Shaping a nanobody against a HicB-like antitoxin

The surface covered by the nanobody in this study consisted of several beta strands, their adjoining loops and one face of a helix, with small hydrophobic side chains lying among aromatic and acidic ones. It belonged to a bacterial protein containing a HicB-like antitoxin domain, of the kind found in toxin-antitoxin systems.

Target sequence: MKYYLSLPWRLEIVPDPDEGGYAAYYPELPGCVTVGETMESAAVNAEDAKRAWLEAALEDGGPIAEP

Starting nanobody: QVQLVESGGGLVQAGGSLRLSCAASGRTHIITAVGWFRQAPGKEREIVGAILALRGRKYYADSVRGRVTISRDYAQNTVYLQMNSLKPEDTAVYYCAAKGPIYTDDPREESDYDYWGQGTQVTVSS

Computed backbone of the complex, before any changes:
């Protein structure tokens, strides 16, 4: 787990004009996405989403494409 | 690791409105989508609509399009289903469901939803 968390995953944060708030996702982790009310909270939530995504992928036995 | 609790169901006259709530607790930041499903007696469970974290942000089934709105309250980790112009055929148990840490594109696929609430009854009388 520590190894994959240390890799330079790119984070993208996109505002939502309809609902307000922001979507945060990692393009290199397919399906790793979360939301937040502010850009800051979206980034914080994205860190937990990344951990959860990697946990699920490692439980499935990998492989995980590296950035 | 995520718990979902629906509320807001009840008895309403045709033409009326109800707002259903889906309160999420636990590890809520892993949720990538919240869907609303319903099951009428003797029928298969069907999607009503969904709010997605990424592109295609909201989906509504044709049977309810224009009559329902899904919205989110970030502070309370709650998703709402506002239902207007209710009809007797909207009578069903309504379930909220959430997709886990890996987002998938099809809001209608029930097997993609990892967490389910217990359901809330909506009854629309004529």
């Amino acid at each position: 787990m520590k190894y994959y968390l240390s890799l330079p995953w790119r984070l993208e944060i996109v505002p939502d004009p309809d609902e307000g708030g922001y979507a945060a996702y990692y393009p290199e982790l397919p399906g790793c996405v979360t939301v937040g009310e502010t850009m800051e909270s979206a980034a914080v939530n994205a860190e937990d989403a990344k951990r959860a995504w990697l946990e699920a992928a490692l439980e499935d036995g990998g492989p995980i494409a590296e950035p | 690791q995520v718990q979902l609790v629906e509320s807001g169901g009840g008895l309403v006259q045709a033409g009326g409105s109800l707002r259903l709530s889906c309160a999420a607790s636990g590890r809520t930041h892993i949720i990538t989508a919240v869907g609303w499903f319903r099951q009428a007696p003797g029928k298969e469970r069907e999607i009503v609509g969904a709010i997605l974290a990424l592109r295609g942000r909201k989906y509504y089934a044709d049977s309810v399009r224009g009559r329902v709105t899904i919205s989110r309250d970030y502070a309370q980790n709650t998703v709402y289903l506002q239902m207007n112009s209710l009809k007797p055929e909207d009578t069903a148990v309504y379930y909220c469901a959430a997709k886990g840490p890996i987002y998938t594109d099809d809001p209608r696929e029930e097997s993609d939803y990892d967490y389910w609430g217990q359901g809330t009854q909506v009854t629309v009388s004529s």

All structures and changes in binding were computed predictions, and none was checked by experiment. Residues are numbered sequentially along each chain, not by an antibody scheme, and CDR1 to CDR3 are the nanobody's variable loops. Each design was made from the best one so far, the incumbent, and compared with it. The first incumbent was the starting nanobody, which could not be placed reliably on the target.

1. Tyr103Phe removed the hydroxyl from an aromatic residue in the binder's CDR3, whose target partners were unknown. The edit was predicted to leave binding about the same, and the incumbent stayed. The new design had no dependable pose either, so its contacts could not show whether the hydroxyl had a role.

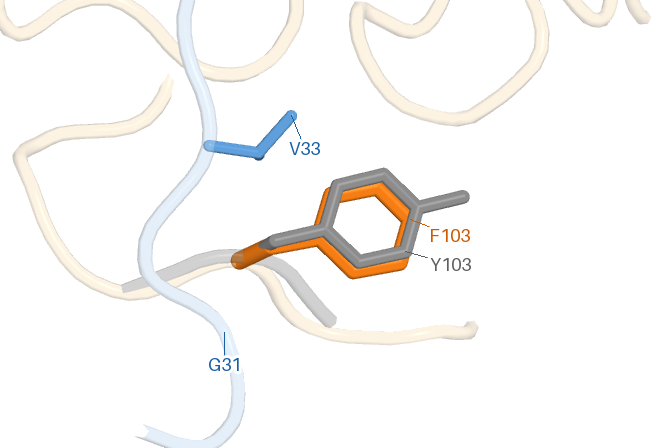
Tyr103Phe is shown with target Gly31 and Val33, with the old side chain in gray, the new one in orange and target residues in blue. In every panel, a dashed line is a polar contact in that particular model; the discussion ignores those that don't recur across predictions.

2. In the binder's CDR1, Arg27Tyr exchanged a flexible, positively charged side chain with no assignable contacts for a neutral ring. This design underperformed in silico and was dropped. Its placement remained uncertain. Losing a positive charge may have been costly against an acidic target, though that was an inference from chemistry alone.

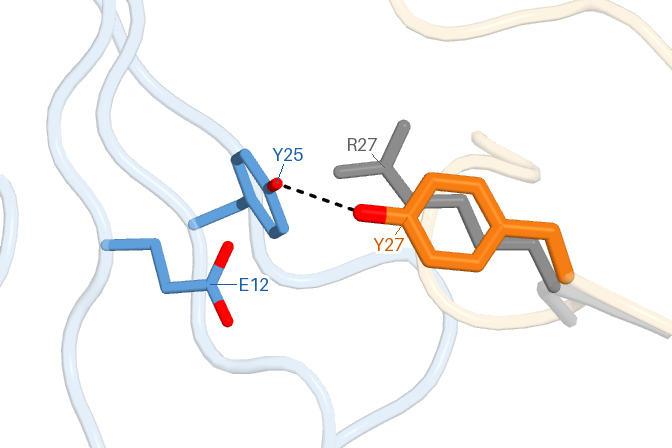
Arg27Tyr is shown with target Glu12 and Tyr25, with the old binder laid onto the new pose.

3. Thr32Ile in CDR1 and Ala53Ile in CDR2 added branched hydrophobic bulk at two binder positions whose partners were unresolved. Together they were expected to hurt binding, and neither was kept. No trustworthy pose emerged, and the loss could not be assigned to one edit or the other.

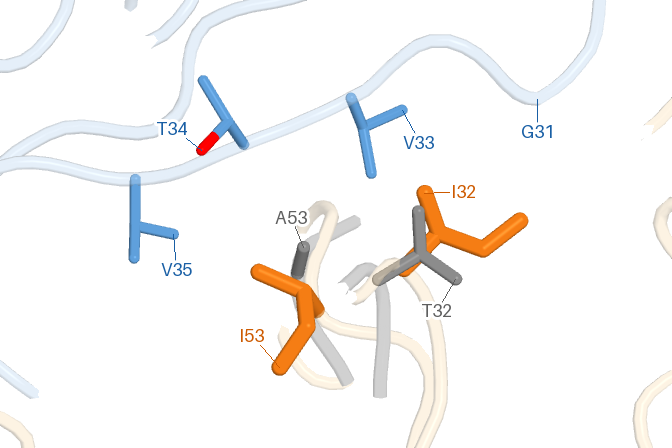
Thr32Ile and Ala53Ile appear with target Gly31, Val33, Thr34 and Val35.

4. Ala53Gly and Leu54Val shortened two neighbours in the binder's CDR2, neither of which had established contacts. The design was predicted to bind more weakly, so the incumbent remained. Less nonpolar surface or a looser backbone could have been responsible, but the pose was too uncertain to tell.

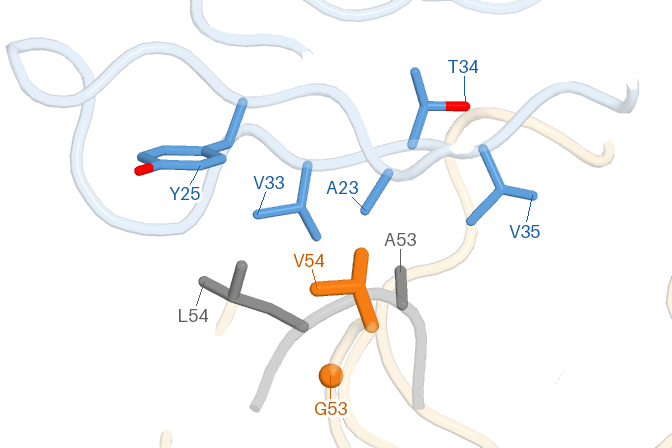
Ala53Gly and Leu54Val are drawn with target Ala23, Tyr25, Val33, Thr34 and Val35.

5. Ile102Gln put a polar amide in place of a hydrophobic side chain in the binder's CDR3, where contacts were still undefined. The edit was predicted to impair binding and was discarded. The glutamine could not be placed with confidence, leaving a preference for nonpolar character here as a tentative reading.

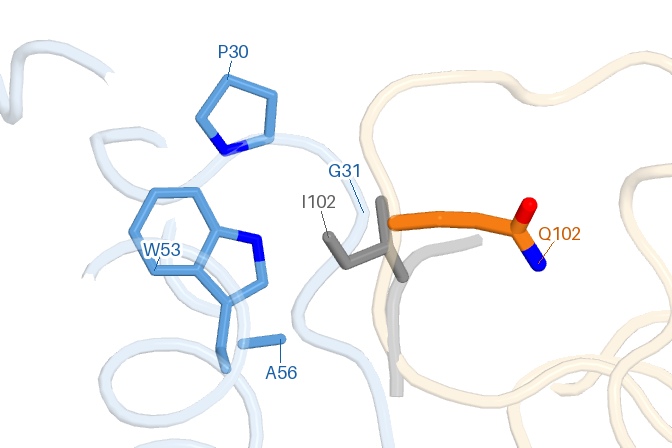
Ile102Gln is shown with target Pro30, Gly31, Trp53 and Ala56.

6. Ile51Arg and Arg57Pro moved a positive charge along the binder's CDR2 and introduced a backbone constraint. Neither original residue had known partners. The pair underperformed the incumbent in silico and was set aside. With no reliable pose, contacts offered no explanation, and the two effects could not be separated.

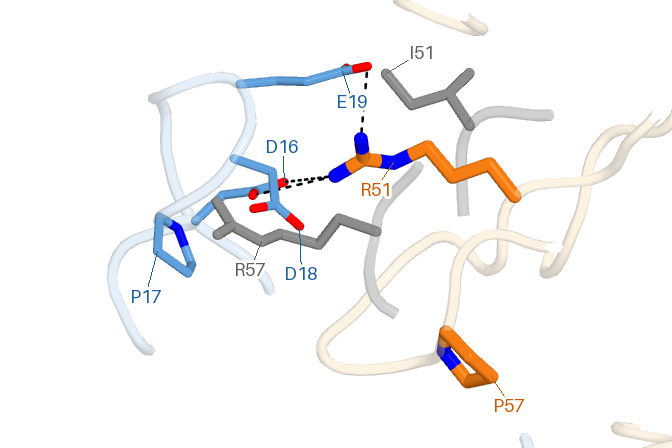
Ile51Arg and Arg57Pro appear with target Asp16, Pro17, Asp18 and Glu19.

7. Pro101Phe replaced a compact proline of undetermined contacts in the binder's CDR3 with a large aromatic residue. Weaker binding was predicted, and the proline stayed. The complex was again poorly defined. The loop may have needed proline's rigidity, or may have lacked room for a phenyl ring.

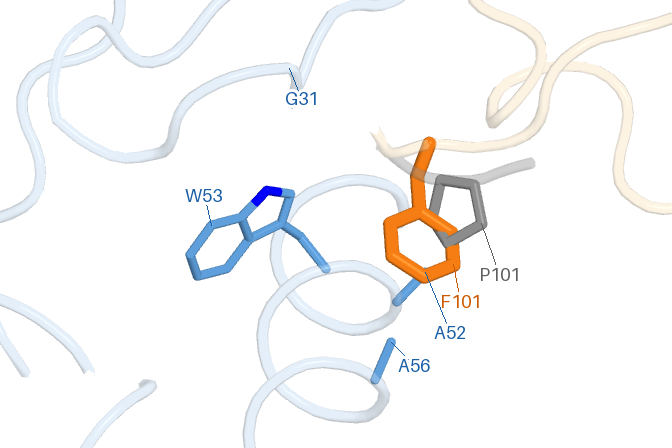
Pro101Phe is drawn with target Gly31, Ala52, Trp53 and Ala56.

8. Arg55Pro replaced a long, charged side chain of undetermined contacts in the binder's CDR2 with a compact ring. The edit was predicted to improve binding greatly, and this design became the incumbent. It had a well-defined pose, in which Pro55 rested against target Val14, Asp16 and Ala23. Proline probably suited the small nonpolar patch formed by the valine and alanine while also steadying the loop. Despite the nearby aspartate, shape seemed to matter more here than complementary charge.

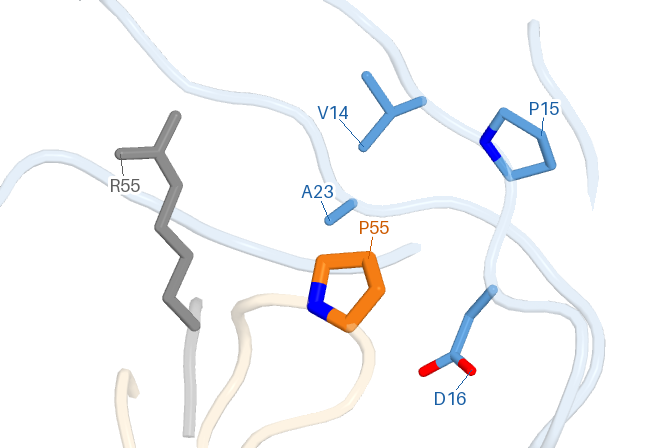
Arg55Pro is shown with target Val14, Pro15, Asp16 and Ala23, with the old binder laid onto the new pose.

9. Ala53Val enlarged a binder CDR2 residue that lay against target Val33. The edit was expected to hurt binding and was not carried forward. The new valine reached both Val33 and Val35 of the target, but binder Thr32 lost its own contact with Val33. The extra bulk may have disturbed a close fit, so that a contact gained by one loop came at the expense of another.

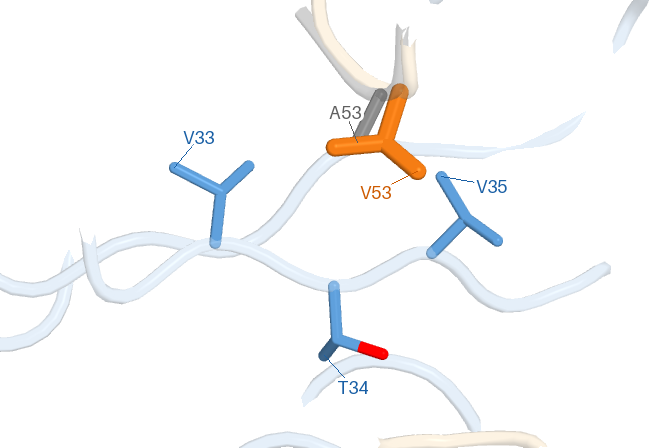
Ala53Val appears with target Val33, Thr34 and Val35.

10. Leu52Gly and Leu54Phe were made together in the binder's CDR2. Leu52 had no consistent contact with the target, while Leu54 touched target Val33. The design was predicted to bind far more tightly and took over as the incumbent, with both edits joining Pro55. Phe54 lay against target Tyr25 as well as Val33, Gly52 had no persistent partner, and binder Lys58 stopped packing against target Glu19. The aromatic ring might have improved packing, or glycine might have let the loop settle differently. This design alone could not distinguish the two.

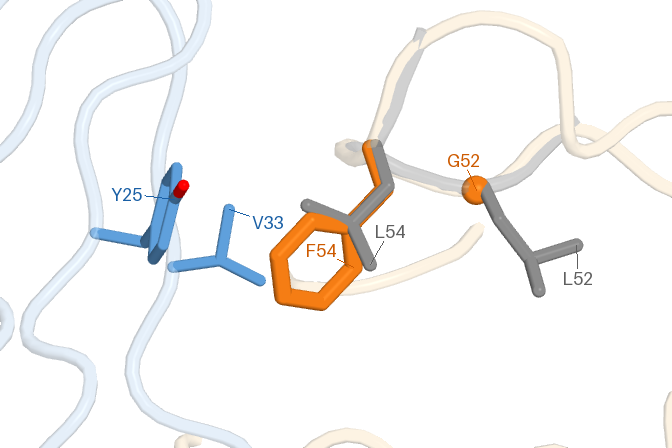
Leu52Gly and Leu54Phe are drawn with target Tyr25 and Val33.

11. Ile30Leu changed the branching of a binder CDR1 residue touching target Ala52, and Phe54Leu removed the CDR2 ring that met target Tyr25 and Val33. In silico the design performed about as well as the incumbent, which stayed. Both leucines kept those partners, and binder Ile102 gained a contact with target Ala56. Because leucine at position 54 now reached Tyr25 too, the large gain in design 10 probably owed more to Gly52 than to the ring, provided Ile30Leu was not masking a loss.

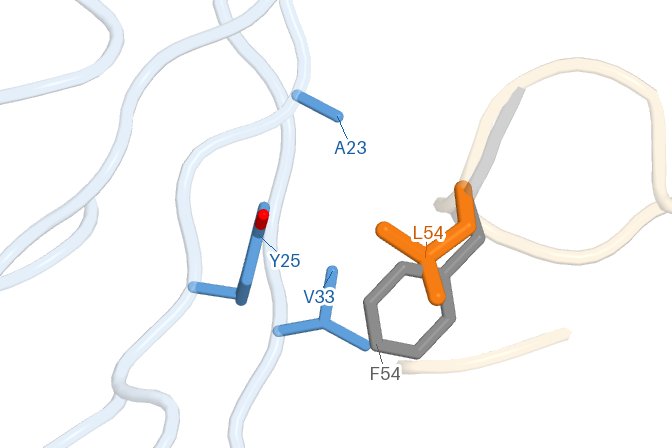
Phe54Leu is shown with target Ala23, Tyr25 and Val33.

12. Pro55Ile placed a branched hydrophobic side chain where the binder's CDR2 proline met target Val14, Asp16 and Ala23. It was predicted to impair binding, and proline was retained. Isoleucine kept Asp16 and Ala23 but lost Val14. New packing elsewhere, of binder Lys58 against target Glu19 and binder Ile102 against target Ala56, did not compensate. Since both arginine and isoleucine fell short of proline, its ring shape or backbone restraint probably mattered beyond simple hydrophobicity.

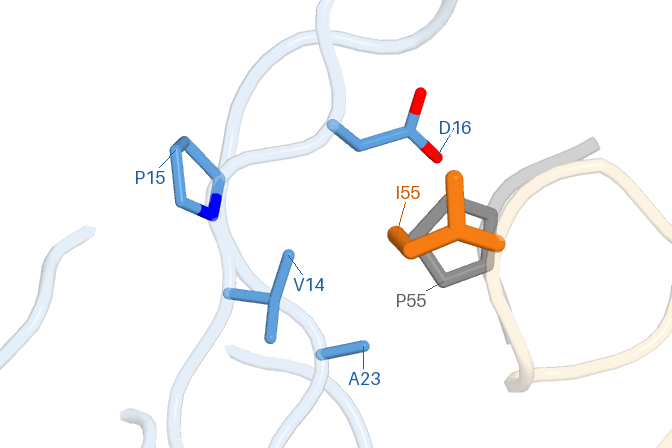
Pro55Ile appears with target Val14, Pro15, Asp16 and Ala23.

13. Phe54His substituted a smaller, more polar ring at the binder CDR2 position facing target Tyr25 and Val33. Little change in binding was expected, and the incumbent stood. Histidine touched the same two residues, which suggested that the site could accept some polarity as long as it remained covered.

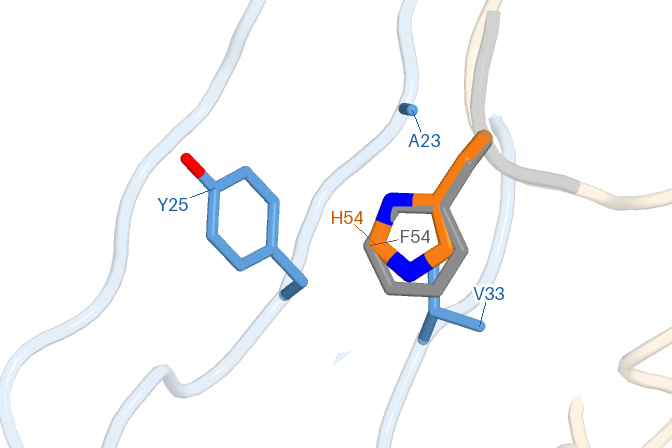
Phe54His is drawn with target Ala23, Tyr25 and Val33.

14. Ile51Thr made a binder CDR2 residue lying against target Glu19 smaller and more polar, while Pro101Ala removed the CDR3 ring that touched target Ala52. The design was predicted to bind far more weakly and was rejected. The nanobody could no longer be placed reliably. Support may have weakened at two separate parts of the interface, although either edit could have caused most of the damage. Designs 6 and 7 had each altered one of these positions and also lost ground.

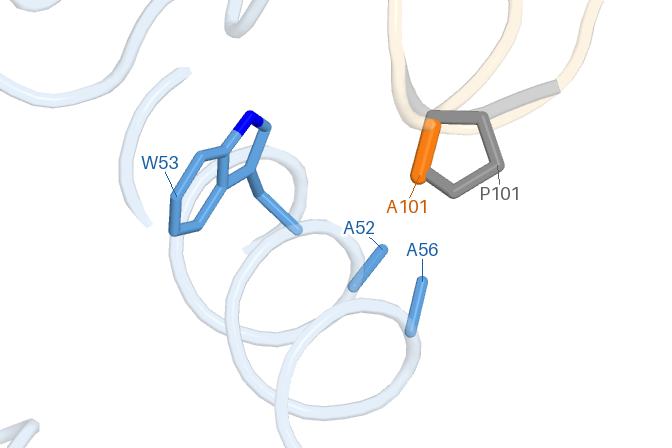
Pro101Ala is shown with target Ala52, Trp53 and Ala56.

15. Ile30Val shortened the binder CDR1 side chain on target Ala52, and Phe54Arg brought a positive charge to the CDR2 position on target Tyr25 and Val33. The combination underperformed in silico, leaving the incumbent in place. Both new residues kept those partners and binder Ile102 reached target Ala56, but the binder's framework residue Arg72 lost its packing against target Val35. A long, charged side chain may have suited this largely nonpolar patch poorly, though the shorter valine could also have contributed.

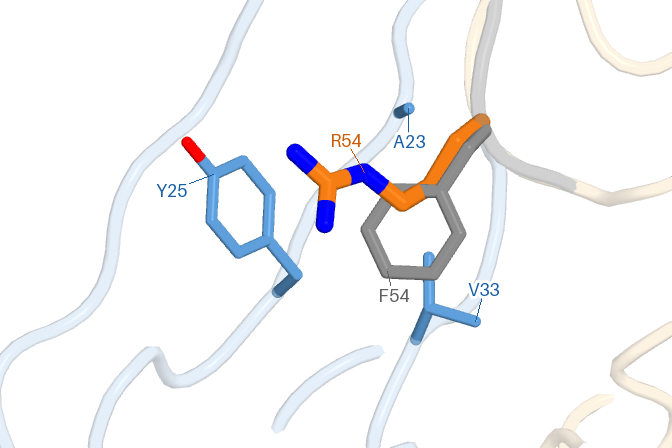
Phe54Arg appears with target Ala23, Tyr25 and Val33.

16. Ile30Leu was made alone, at the binder CDR1 position touching Ala52 on the target helix. Predicted binding was essentially unchanged, and the edit was not adopted. Leucine preserved the contact, so either isomer seemed adequate. This also made it less likely that Ile30Leu had hidden a cost of Phe54Leu in design 11.

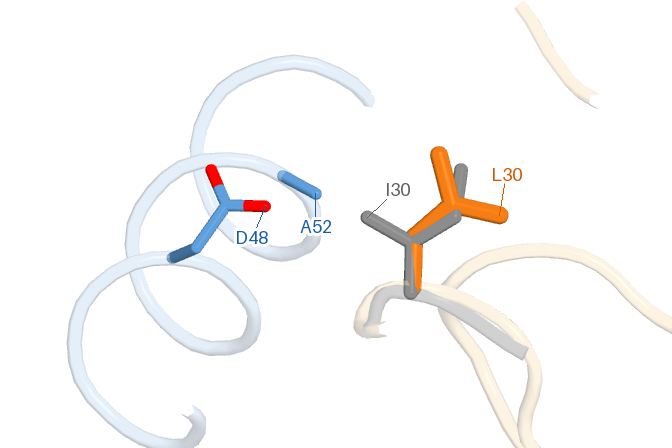
Ile30Leu is drawn with target Asp48 and Ala52.

The best design overall was design 10, which carried Leu52Gly, Leu54Phe and Arg55Pro, all in CDR2. It was predicted to bind far more tightly than the starting nanobody, and its interface was modelled with confidence.

Final nanobody: QVQLVESGGGLVQAGGSLRLSCAASGRTHIITAVGWFRQAPGKEREIVGAIGAFPGRKYYADSVRGRVTISRDYAQNTVYLQMNSLKPEDTAVYYCAAKGPIYTDDPREESDYDYWGQGTQVTVSS

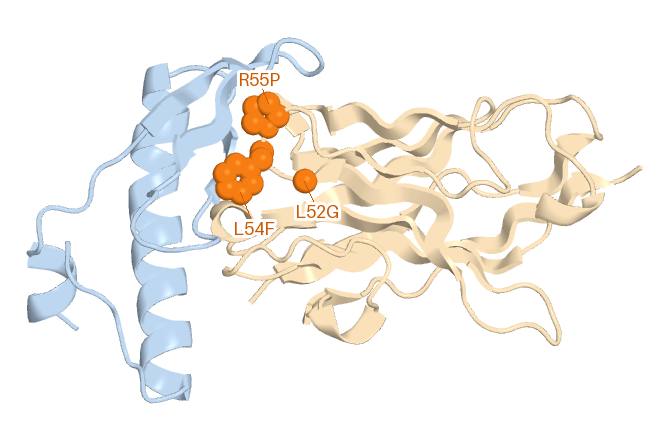
The final complex is shown with the target in pale blue, the binder in pale orange and the side chains that differ from the start as orange spheres.

In this model, much of the interface came from unedited residues. In the binder's CDR1, Arg27 formed salt bridges with target Asp48 and Glu55, a plausible reason for the poor showing of tyrosine. Binder His29 made hydrogen bonds with target Thr34 and Asn45. In CDR3, Ile102 lay against target Trp53, and Tyr103 shared a backbone-to-backbone hydrogen bond with target Gly31, which would not require its hydroxyl. The framework took part too: Arg72 made a backbone hydrogen bond with target Glu19, and Tyr74 hydrogen-bonded to the backbone of target Gly20 while covering Gly21 and Val35 to Glu37. Binder Lys58 formed a salt bridge with target Glu19. His29, Lys58, Arg72 and Tyr74 were never varied, so their importance was untested.

Against the target's strands, the predictions favored a closely fitting CDR2: proline at binder position 55, alanine at 53, and an uncharged side chain at 54, where phenylalanine, leucine and histidine served about equally. They also appeared to favor glycine at 52, probably through loop shape. Against the helix, they favored the binder's positively charged Arg27, isoleucine or leucine at 30, rigid Pro101 and hydrophobic Ile102. They argued against enlarging Ala53, replacing Pro55 or Pro101, or making position 102 polar. Less certainly, because the edits came in pairs, they also argued against a polar or charged replacement for Ile51 and against arginine at 54.